Scientist: A lone tyrosine stands among the leucines, isoleucines and charged residues of this site on a Sensory box protein from Betaproteobacteria.

The target sequence is MVVRDISQRKKTELEIQSYLLRLENVMQDTLQVLAKAVDMKDPYTAGHQNRVGLLAKEIALTMGMSANEAENLRLIGLIHDIGKIGIPAELLTKPTRITALEYELIKTHVQIGYDILKNVNFMIPVADAVLQHHERLDGSGYPNHLKGSQILLEARIIAVADVVEAMSSHRPYREALGLEAALADIESGKGTKYDPVVADACLKLFRENGYRIPNV

The starting minibinder is MLSESELRELKKLLKEILKDGGNFLAKLLKQAMEVLKEIPDSDFNDDIRELIEEQIIKIKKNQ

A model of the two together, with the target as the first chain:
């Protein structure tokens, strides 16, 4: 009797672990599919979404956020540019300088991303963080010109991770100069464009902890 | 520590959450598809549509 009860309890516990794993895998796979869809629109951004997610997670950990909070930042970073699926690929890959009007069209990717994400009940503010990830602390960002604490902390973290990854990856012949230029931009914009705690954590991560952006 | 009856109730709840979570993720993918329909067709867009549709099918199979 007691041995039989222990066996049934163990079987139920294993089934519970299986359901938790299946839920995690379905969510991870779906977010990866969305990230891949964005990356397919711009051949120069392959792996960008994943690298932003990983960097945002490491920045969050360096700031002392919990493992769960940092994992949330990885997920937001993974899908932050989902709205680009609604931007014509020709505009995203244009080899010449974009016009002011074309730039206004590209900026709409944050609203498009918000609209895709707003109707799914995430436990964290994913849609708002995606909408705000191009806001800057001094109000110079878009789409709403939010200032300071009006910008979600998640969005402030994604903003720094996105800038660093984009500047580092879009200069393949000068990769070391690309990262150095990115860190200089973060440092010069600390307290004006970028949250000073986030900027300091980013600078510490690269300069003191030896972080390297992975080739994913 | 949960009892065996509490574990069975948790298992039942997780099965419902997996189904509901799958439905939310499928809804997310369909909303992305609606946005994609608003721009001109290309081989590029066809590849993206196929990728999204395959994941929707995978979600339904996981339920």
């Amino acid at each position: 009797m007691v041995v039989r009860d222990i066996s049934q309890r163990k079987k139920t516990e294993l089934e519970i672990q299986s359901y938790l794993l299946r839920l995690e895998n379905v969510m991870q796979d779906t977010l990866q599919v969305l990230a891949k869809a964005v990356d397919m629109k711009d051949p120069y951004t392959a792996g960008h979404q994943n690298r932003v997610g990983l960097l945002a997670k490491e920045i969050a950990l360096t700031m002392g956020m919990s493992a769960n909070e940092a994992e949330n930042l990885r997920l937001i970073g993974l899908i932050h540019d989902i709205g680009k699926i609604g931007i014509p690929a020709e505009l995203l890959t244009k080899p010449t300088r974009i016009t002011a009007l074309e730039y206004e069209l590209i900026k709409t990717h944050v609203q498009i991303g918000y609209d895709i994400l707003k109707n799914v009940n995430f436990m964290i503010p994913v849609a708002d963080a995606v909408l705000q990830h191009h806001e800057r602390l001094d109000g110079s960002g878009y789409p709403n010109h939010l200032k300071g604490s009006q910008i979600l902390l998640e969005a402030r973290i994604i903003a720094v991770a996105d800038v660093v990854e984009a500047m580092s990856s879009h200069r393949p012949y000068r990769e070391a100069l690309g990262l150095e230029a990115a860190l200089a931009d973060i440092e010069s914009g600390k307290g004006t464009k970028y949250d000073p705690v986030v900027a300091d954590a980013c600078l510490k991560l690269f300069r003191e902890n030896g972080y390297r952006i992975p080739n994913v | 520590m949960l009892s065996e009856s509490e574990l069975r109730e948790l298992k039942k709840l997780l099965k419902e959450i997996l189904k509901d979570g799958g439905n939310f993720l499928a809804k997310l993918l369909k909303q992305a598809m609606e946005v994609l329909k608003e721009i001109p067709d290309s081989d590029f867009n066809d590849d993206i549509r196929e990728l999204i549709e395959e994941q929707i099918i995978k979600i339904k199979k996981n339920q």

How do they fit together?

Colleague: The binder lays two helices across a mostly helical surface. Its first helix runs past the target's R9 and that tyrosine, Y19, to a nonpolar patch around I116, while its second crosses V33 and M40. Every structure and every effect on binding here comes from computation, not measurement. Mutations are always in the binder, and each mutant is compared with the parent, the best design so far.

Scientist: What happens with K15R and L28E? K15 lies against the target's Y19, and L28 nestles among its L34, I116, L117 and V120.

Colleague: Predicted affinity is far lower, and the mutant cannot be placed reliably on the target. A carboxylate is costly to bury among nonpolar side chains, so L28E is the likelier cause, though K15R may contribute.

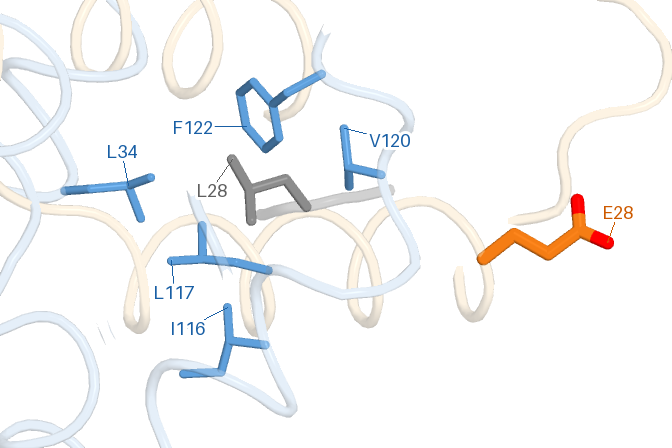
L28E, overlaid on the parent's pose near target L34, I116, L117 and V120, with the old side chain gray, the new one orange and target residues blue. The close-ups each come from a single predicted structure, whose polar contacts are dashed; the text counts only contacts that most of the models share.

Scientist: And L2V with Q63W, at opposite ends of the chain? L2 makes a backbone hydrogen bond to the target's R9, and Q63 just grazes its R22.

Colleague: That is a predicted loss, with the binding geometry left uncertain. Valine can make the same backbone bond, and Q63 contributes little contact, so the old interactions don't explain the result.

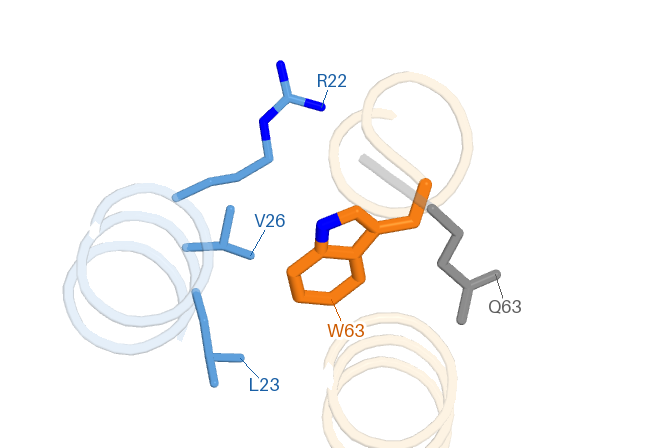
Q63W beside target R22, L23 and V26.

Scientist: Take V35I and I48V. V35 meets the target's I85, I112 and I116, and I48 its A37, M40 and K41.

Colleague: The predicted loss is large, and no trustworthy arrangement emerges. One position gains a carbon and the other loses one. Crowding at 35 or a gap at 48 could be responsible, but the pair doesn't separate them.

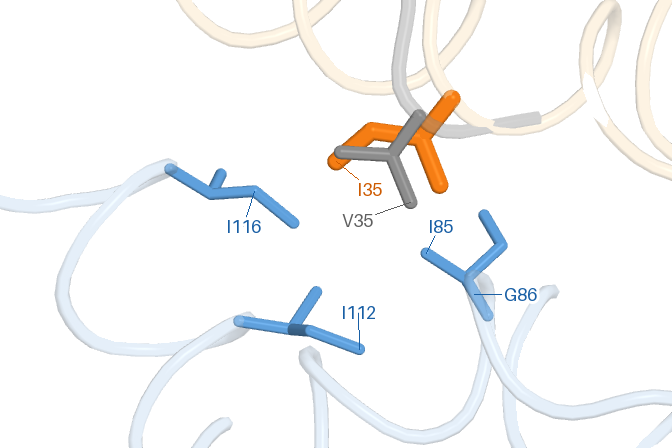
V35I among target I85, G86, I112 and I116.

Scientist: What about L28T, again at the leucine facing the target's L34, I116, L117 and V120?

Colleague: Predicted affinity is essentially unchanged, so the parent stays. Threonine keeps I116 and V120 but lets go of the other two. The position apparently accepts a smaller, uncharged residue, which fits the suspicion that charge is the difficulty with glutamate.

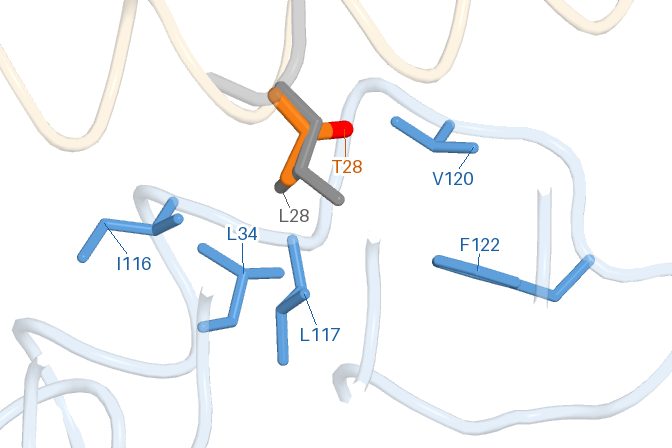
L28T facing target L34, I116, L117, V120 and F122.

Scientist: How about I59V and N62F? I59 brushes the target's V26 and T30. N62 touches V26 and hydrogen bonds to R22 through its backbone.

Colleague: The prediction hardly moves. V59 remains marginal, and F62 rests against R22 and V26 without the hydrogen bond. Elsewhere, the binder's F24 picks up the target's V120 and F122, while its Q55 loses D29. These exchanges may cancel.

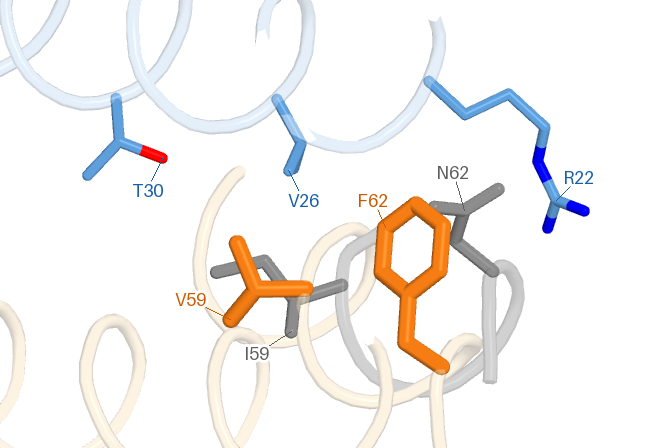
N62F and I59V near target R22, V26 and T30, with the old binder overlaid on the new pose.

Scientist: Consider I17M and L25M. I17 only skims the target's L23, while L25 sits against its V26, M27 and T30.

Colleague: Predicted affinity is much higher, and this mutant becomes the parent. M17 makes fuller contact with L23. M25 keeps M27 and T30 and trades V26 for F122. Methionine is long, unbranched and flexible, so it plausibly reaches nonpolar surface that the branched residues miss. Neither mutation can be credited alone.

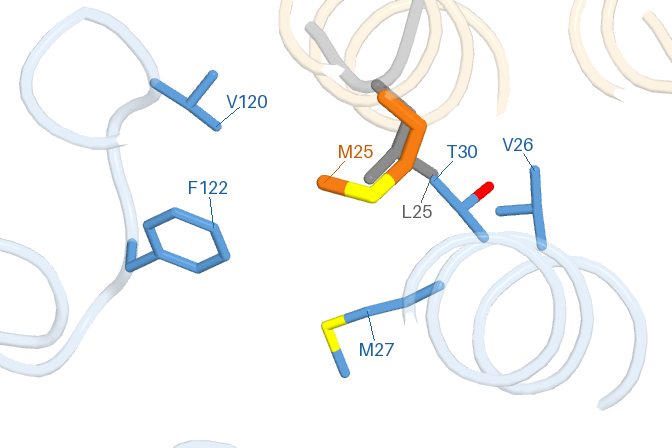
L25M with target V26, M27, T30, V120 and F122.

Scientist: What do E4L and D47N do? E4 leans on the target's R9, and D47 is at the fringe of its M40.

Colleague: They leave predicted affinity about level. L4 touches Q8 as well as R9, and N47 stays peripheral. Removing both negative charges has little net effect, perhaps because these positions lie at the rim.

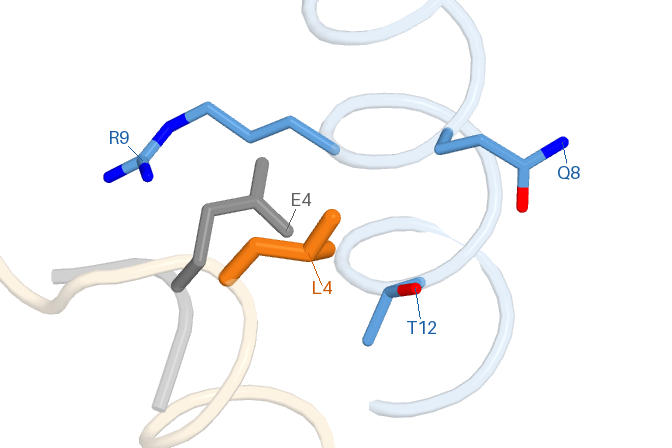
E4L near target Q8, R9 and T12.

Scientist: And L10M with L51F? L10 contacts the target's I16, and L51 its V33 and K36.

Colleague: A large predicted loss follows, with no dependable model of the complex. A rigid aromatic ring may fit poorly against the target's helix, but the methionine could also be responsible.

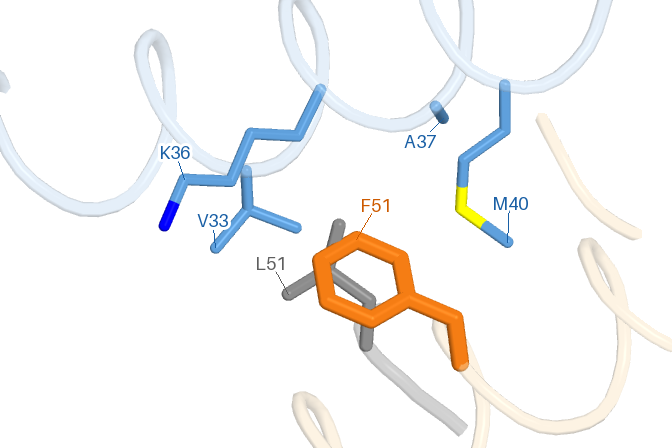
L51F opposite target V33, K36, A37 and M40.

Scientist: What about F24M alone? In this parent, F24 rests on the target's V120.

Colleague: It gives a predicted gain and is carried forward. M24 still touches V120, and far away the binder's E4 forms a salt bridge with the target's R9. A flexible chain may settle against the V120 loop more easily than a ring, though the local contacts don't reveal why.

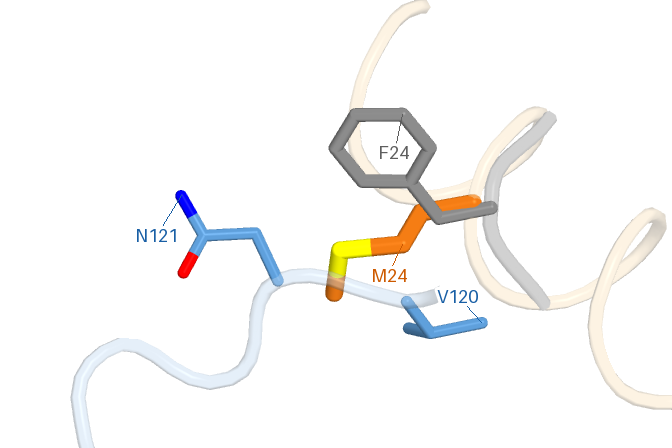
F24M beside target V120 and N121.

Scientist: Then E4D, shortening the residue that both lies against the target's R9 and pairs with its charge?

Colleague: There is no appreciable predicted change, and E4 stays. Aspartate keeps the salt bridge while giving up the other contact with R9. Along with the leucine result, that suggests a permissive position.

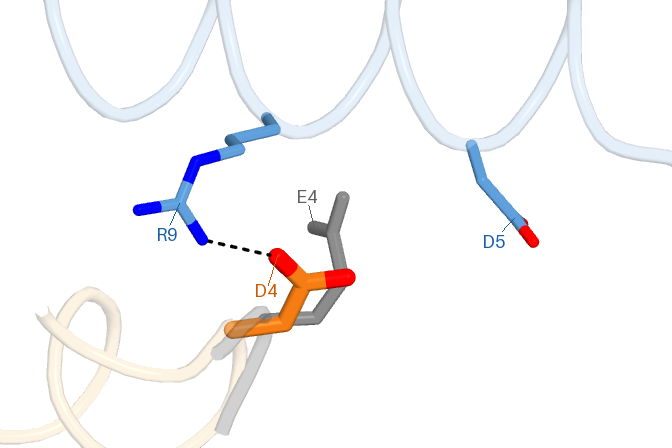
E4D with target D5 and R9.

Scientist: Suppose E4D comes with L51F. E4 pairs with the target's R9, and L51 now touches its V33, K36 and A37.

Colleague: Predicted affinity drops steeply. D4 retains the salt bridge, while F51 keeps V33 and K36 but swaps A37 for M40. The binder's M1 loses R9, and its D47 loses M40. Since E4D alone is neutral, this points to L51F, which also appears in the earlier large loss. The ring probably is too bulky to sit where leucine does.

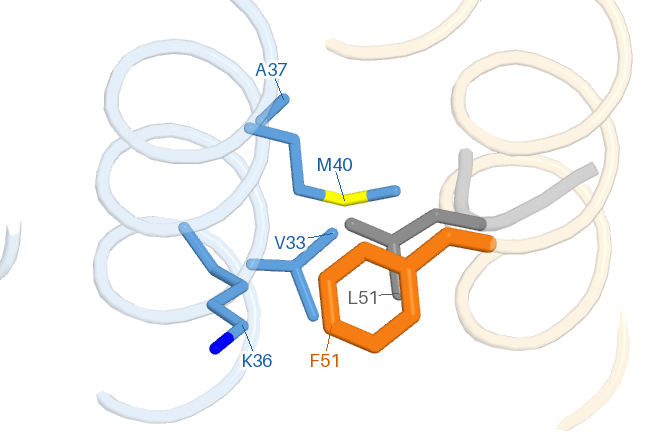
L51F against target V33, K36, A37 and M40.

Scientist: How does L10V fare, at the leucine touching the target's I16?

Colleague: It is about even with the parent in predicted affinity. Valine still reaches I16, so a shorter nonpolar group seems sufficient. The binder's N62 gains a hydrogen bond to R22, while its E4 loses the salt bridge and its Q31 loses I116.

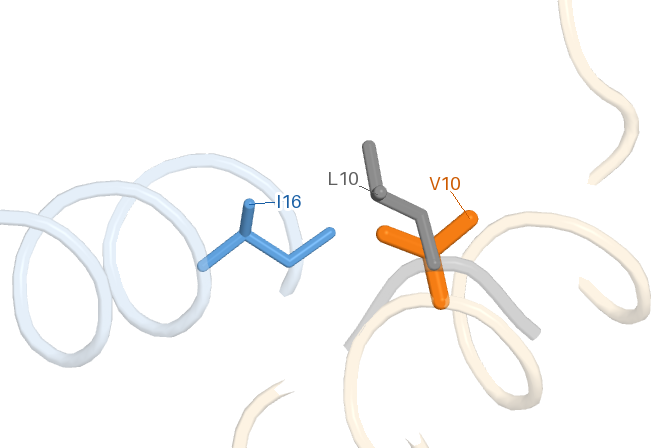
L10V next to target I16.

Scientist: What of L7Y and K11W? L7 lies against the target's R9, E13 and I16. K11 runs along its E15, I16 and Y19, forming a salt bridge with E15.

Colleague: The mutant shows a large predicted loss. Y7 adds T12 and a hydrogen bond to E13, and W11 keeps lysine's neighbors but cannot form its salt bridge. The binder's E4 also loses R9, and its L14 loses Y19. Lost charge pairing or the bulk of two aromatics may outweigh the added contacts.

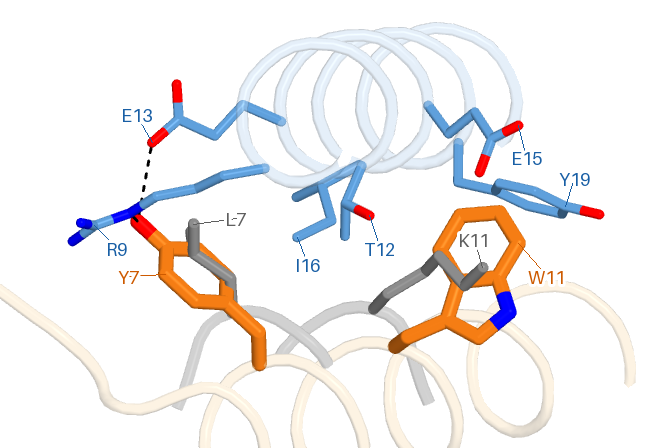
L7Y and K11W along target R9, T12, E13, E15, I16 and Y19.

Scientist: And L7R with D47W? L7 has those same partners, R9, E13 and I16, and D47 touches the target's M40.

Colleague: Predicted affinity is lower. W47 still meets M40, but R7 leaves leucine's partners and only grazes Q8 and T12. The binder's M1, L2 and E4 all lose contacts with R9. Arginine may be poorly suited to a spot between nonpolar I16 and positive R9, although D47W could share the cost.

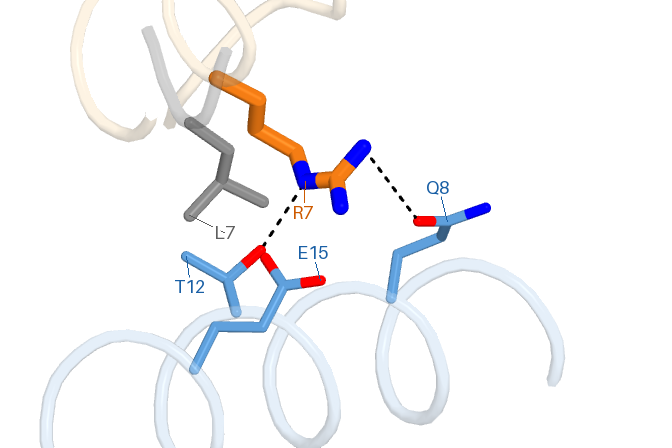
L7R near target Q8, T12 and E15, with the old binder overlaid on the new pose.

Scientist: What does S3D do? S3 has only a glancing contact with the target's R9.

Colleague: It makes no real difference to the prediction. D3 stays just as marginal, and the binder's M1 loses its R9 contact. An opposite charge nearby seems to offer little when no salt bridge forms.

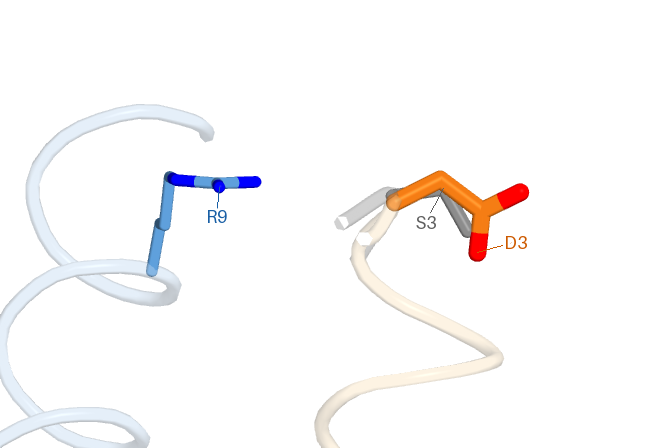
S3D beside target R9.

Scientist: How about A32V? A32 falls just short of close contact with the target's L34, I85 and I116.

Colleague: Predicted affinity holds steady, so A32 stays. Valine engages all three plus I82, and the binder's L36 and I48 gain I85, but its V35 loses I112. There is room for valine, yet the contacts don't explain why filling it brings no predicted benefit.

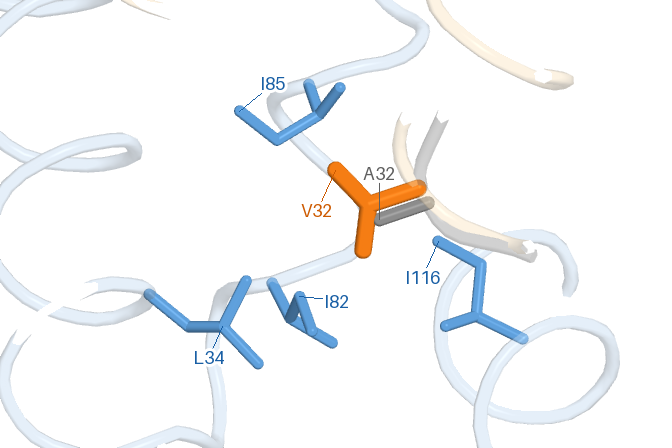
A32V among target L34, I82, I85 and I116.

Scientist: And L14A with Q31E? L14 contacts the target's I16, Y19 and L20, and Q31 its I116.

Colleague: The result is a predicted gain, and both mutations are kept. A14 retains Y19 and L20, and E31 retains I116. Elsewhere the binder's K11 gains T12, M24 gains F122 and L36 gains I85, while its E4 loses R9 and L7 loses I16. A smaller residue at 14 may let the helix reseat, but its effect cannot be separated from that of Q31E.

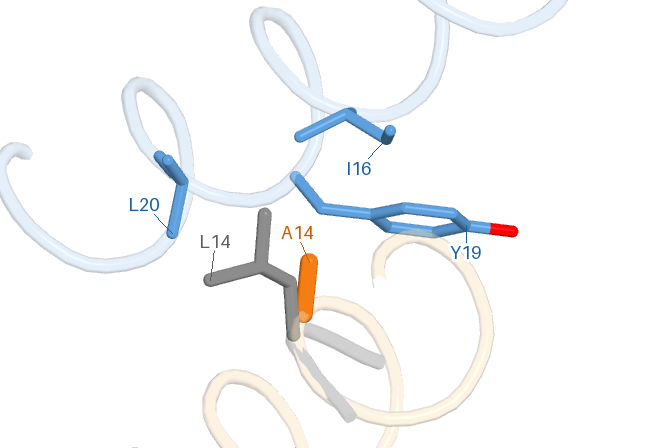
L14A facing target I16, Y19 and L20.

Scientist: Which design comes out best overall?

Colleague: That one, carrying L14A, I17M, F24M, L25M and Q31E. Its predicted affinity is far higher than the starting design's, and its interface is modelled with confidence.

Its sequence is MLSESELRELKKLAKEMLKDGGNMMAKLLKEAMEVLKEIPDSDFNDDIRELIEEQIIKIKKNQ

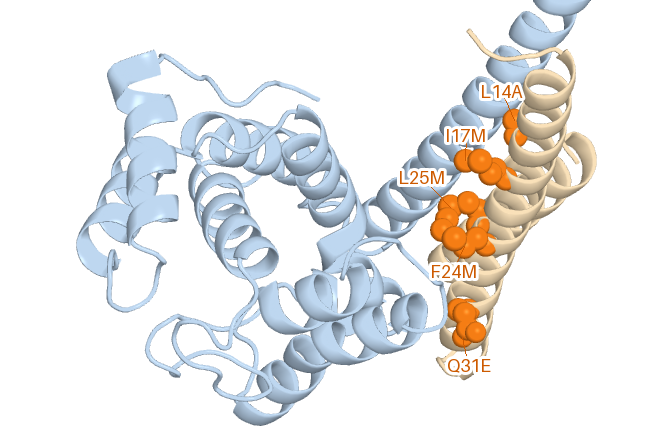
The final complex, with the target pale blue, the binder pale orange and side chains that differ from the start as orange spheres.

Scientist: So what does this target want from a binder?

Colleague: The predictions favor a long nonpolar face with fitted side chains. Methionines at binder positions 17, 24 and 25 suit the target's L23, M27, V120 and F122, though only the gain at 24 is shown on its own. Around the target's Y19, the best design has alanine at 14, leucine at 18 and lysines at 11 and 15, with K11 pairing with E15. L7 holds its place beside the target's R9 and E13.

Farther along, the predictions favor an uncharged residue at 28 and leucine at 51. V35 and I48 are best retained, since changing both brings a large predicted loss, and Q55 keeps its hydrogen bond to the target's T30 in the best design. Binder positions 3, 4, 10 and 32 tolerate the modest changes tried.

The clearest thing to avoid is phenylalanine at 51. Glutamate at 28, aromatics at 7 and 11, and arginine at 7 are also suspect, on evidence from paired mutations. Extra contacts alone do not ensure higher predicted affinity here.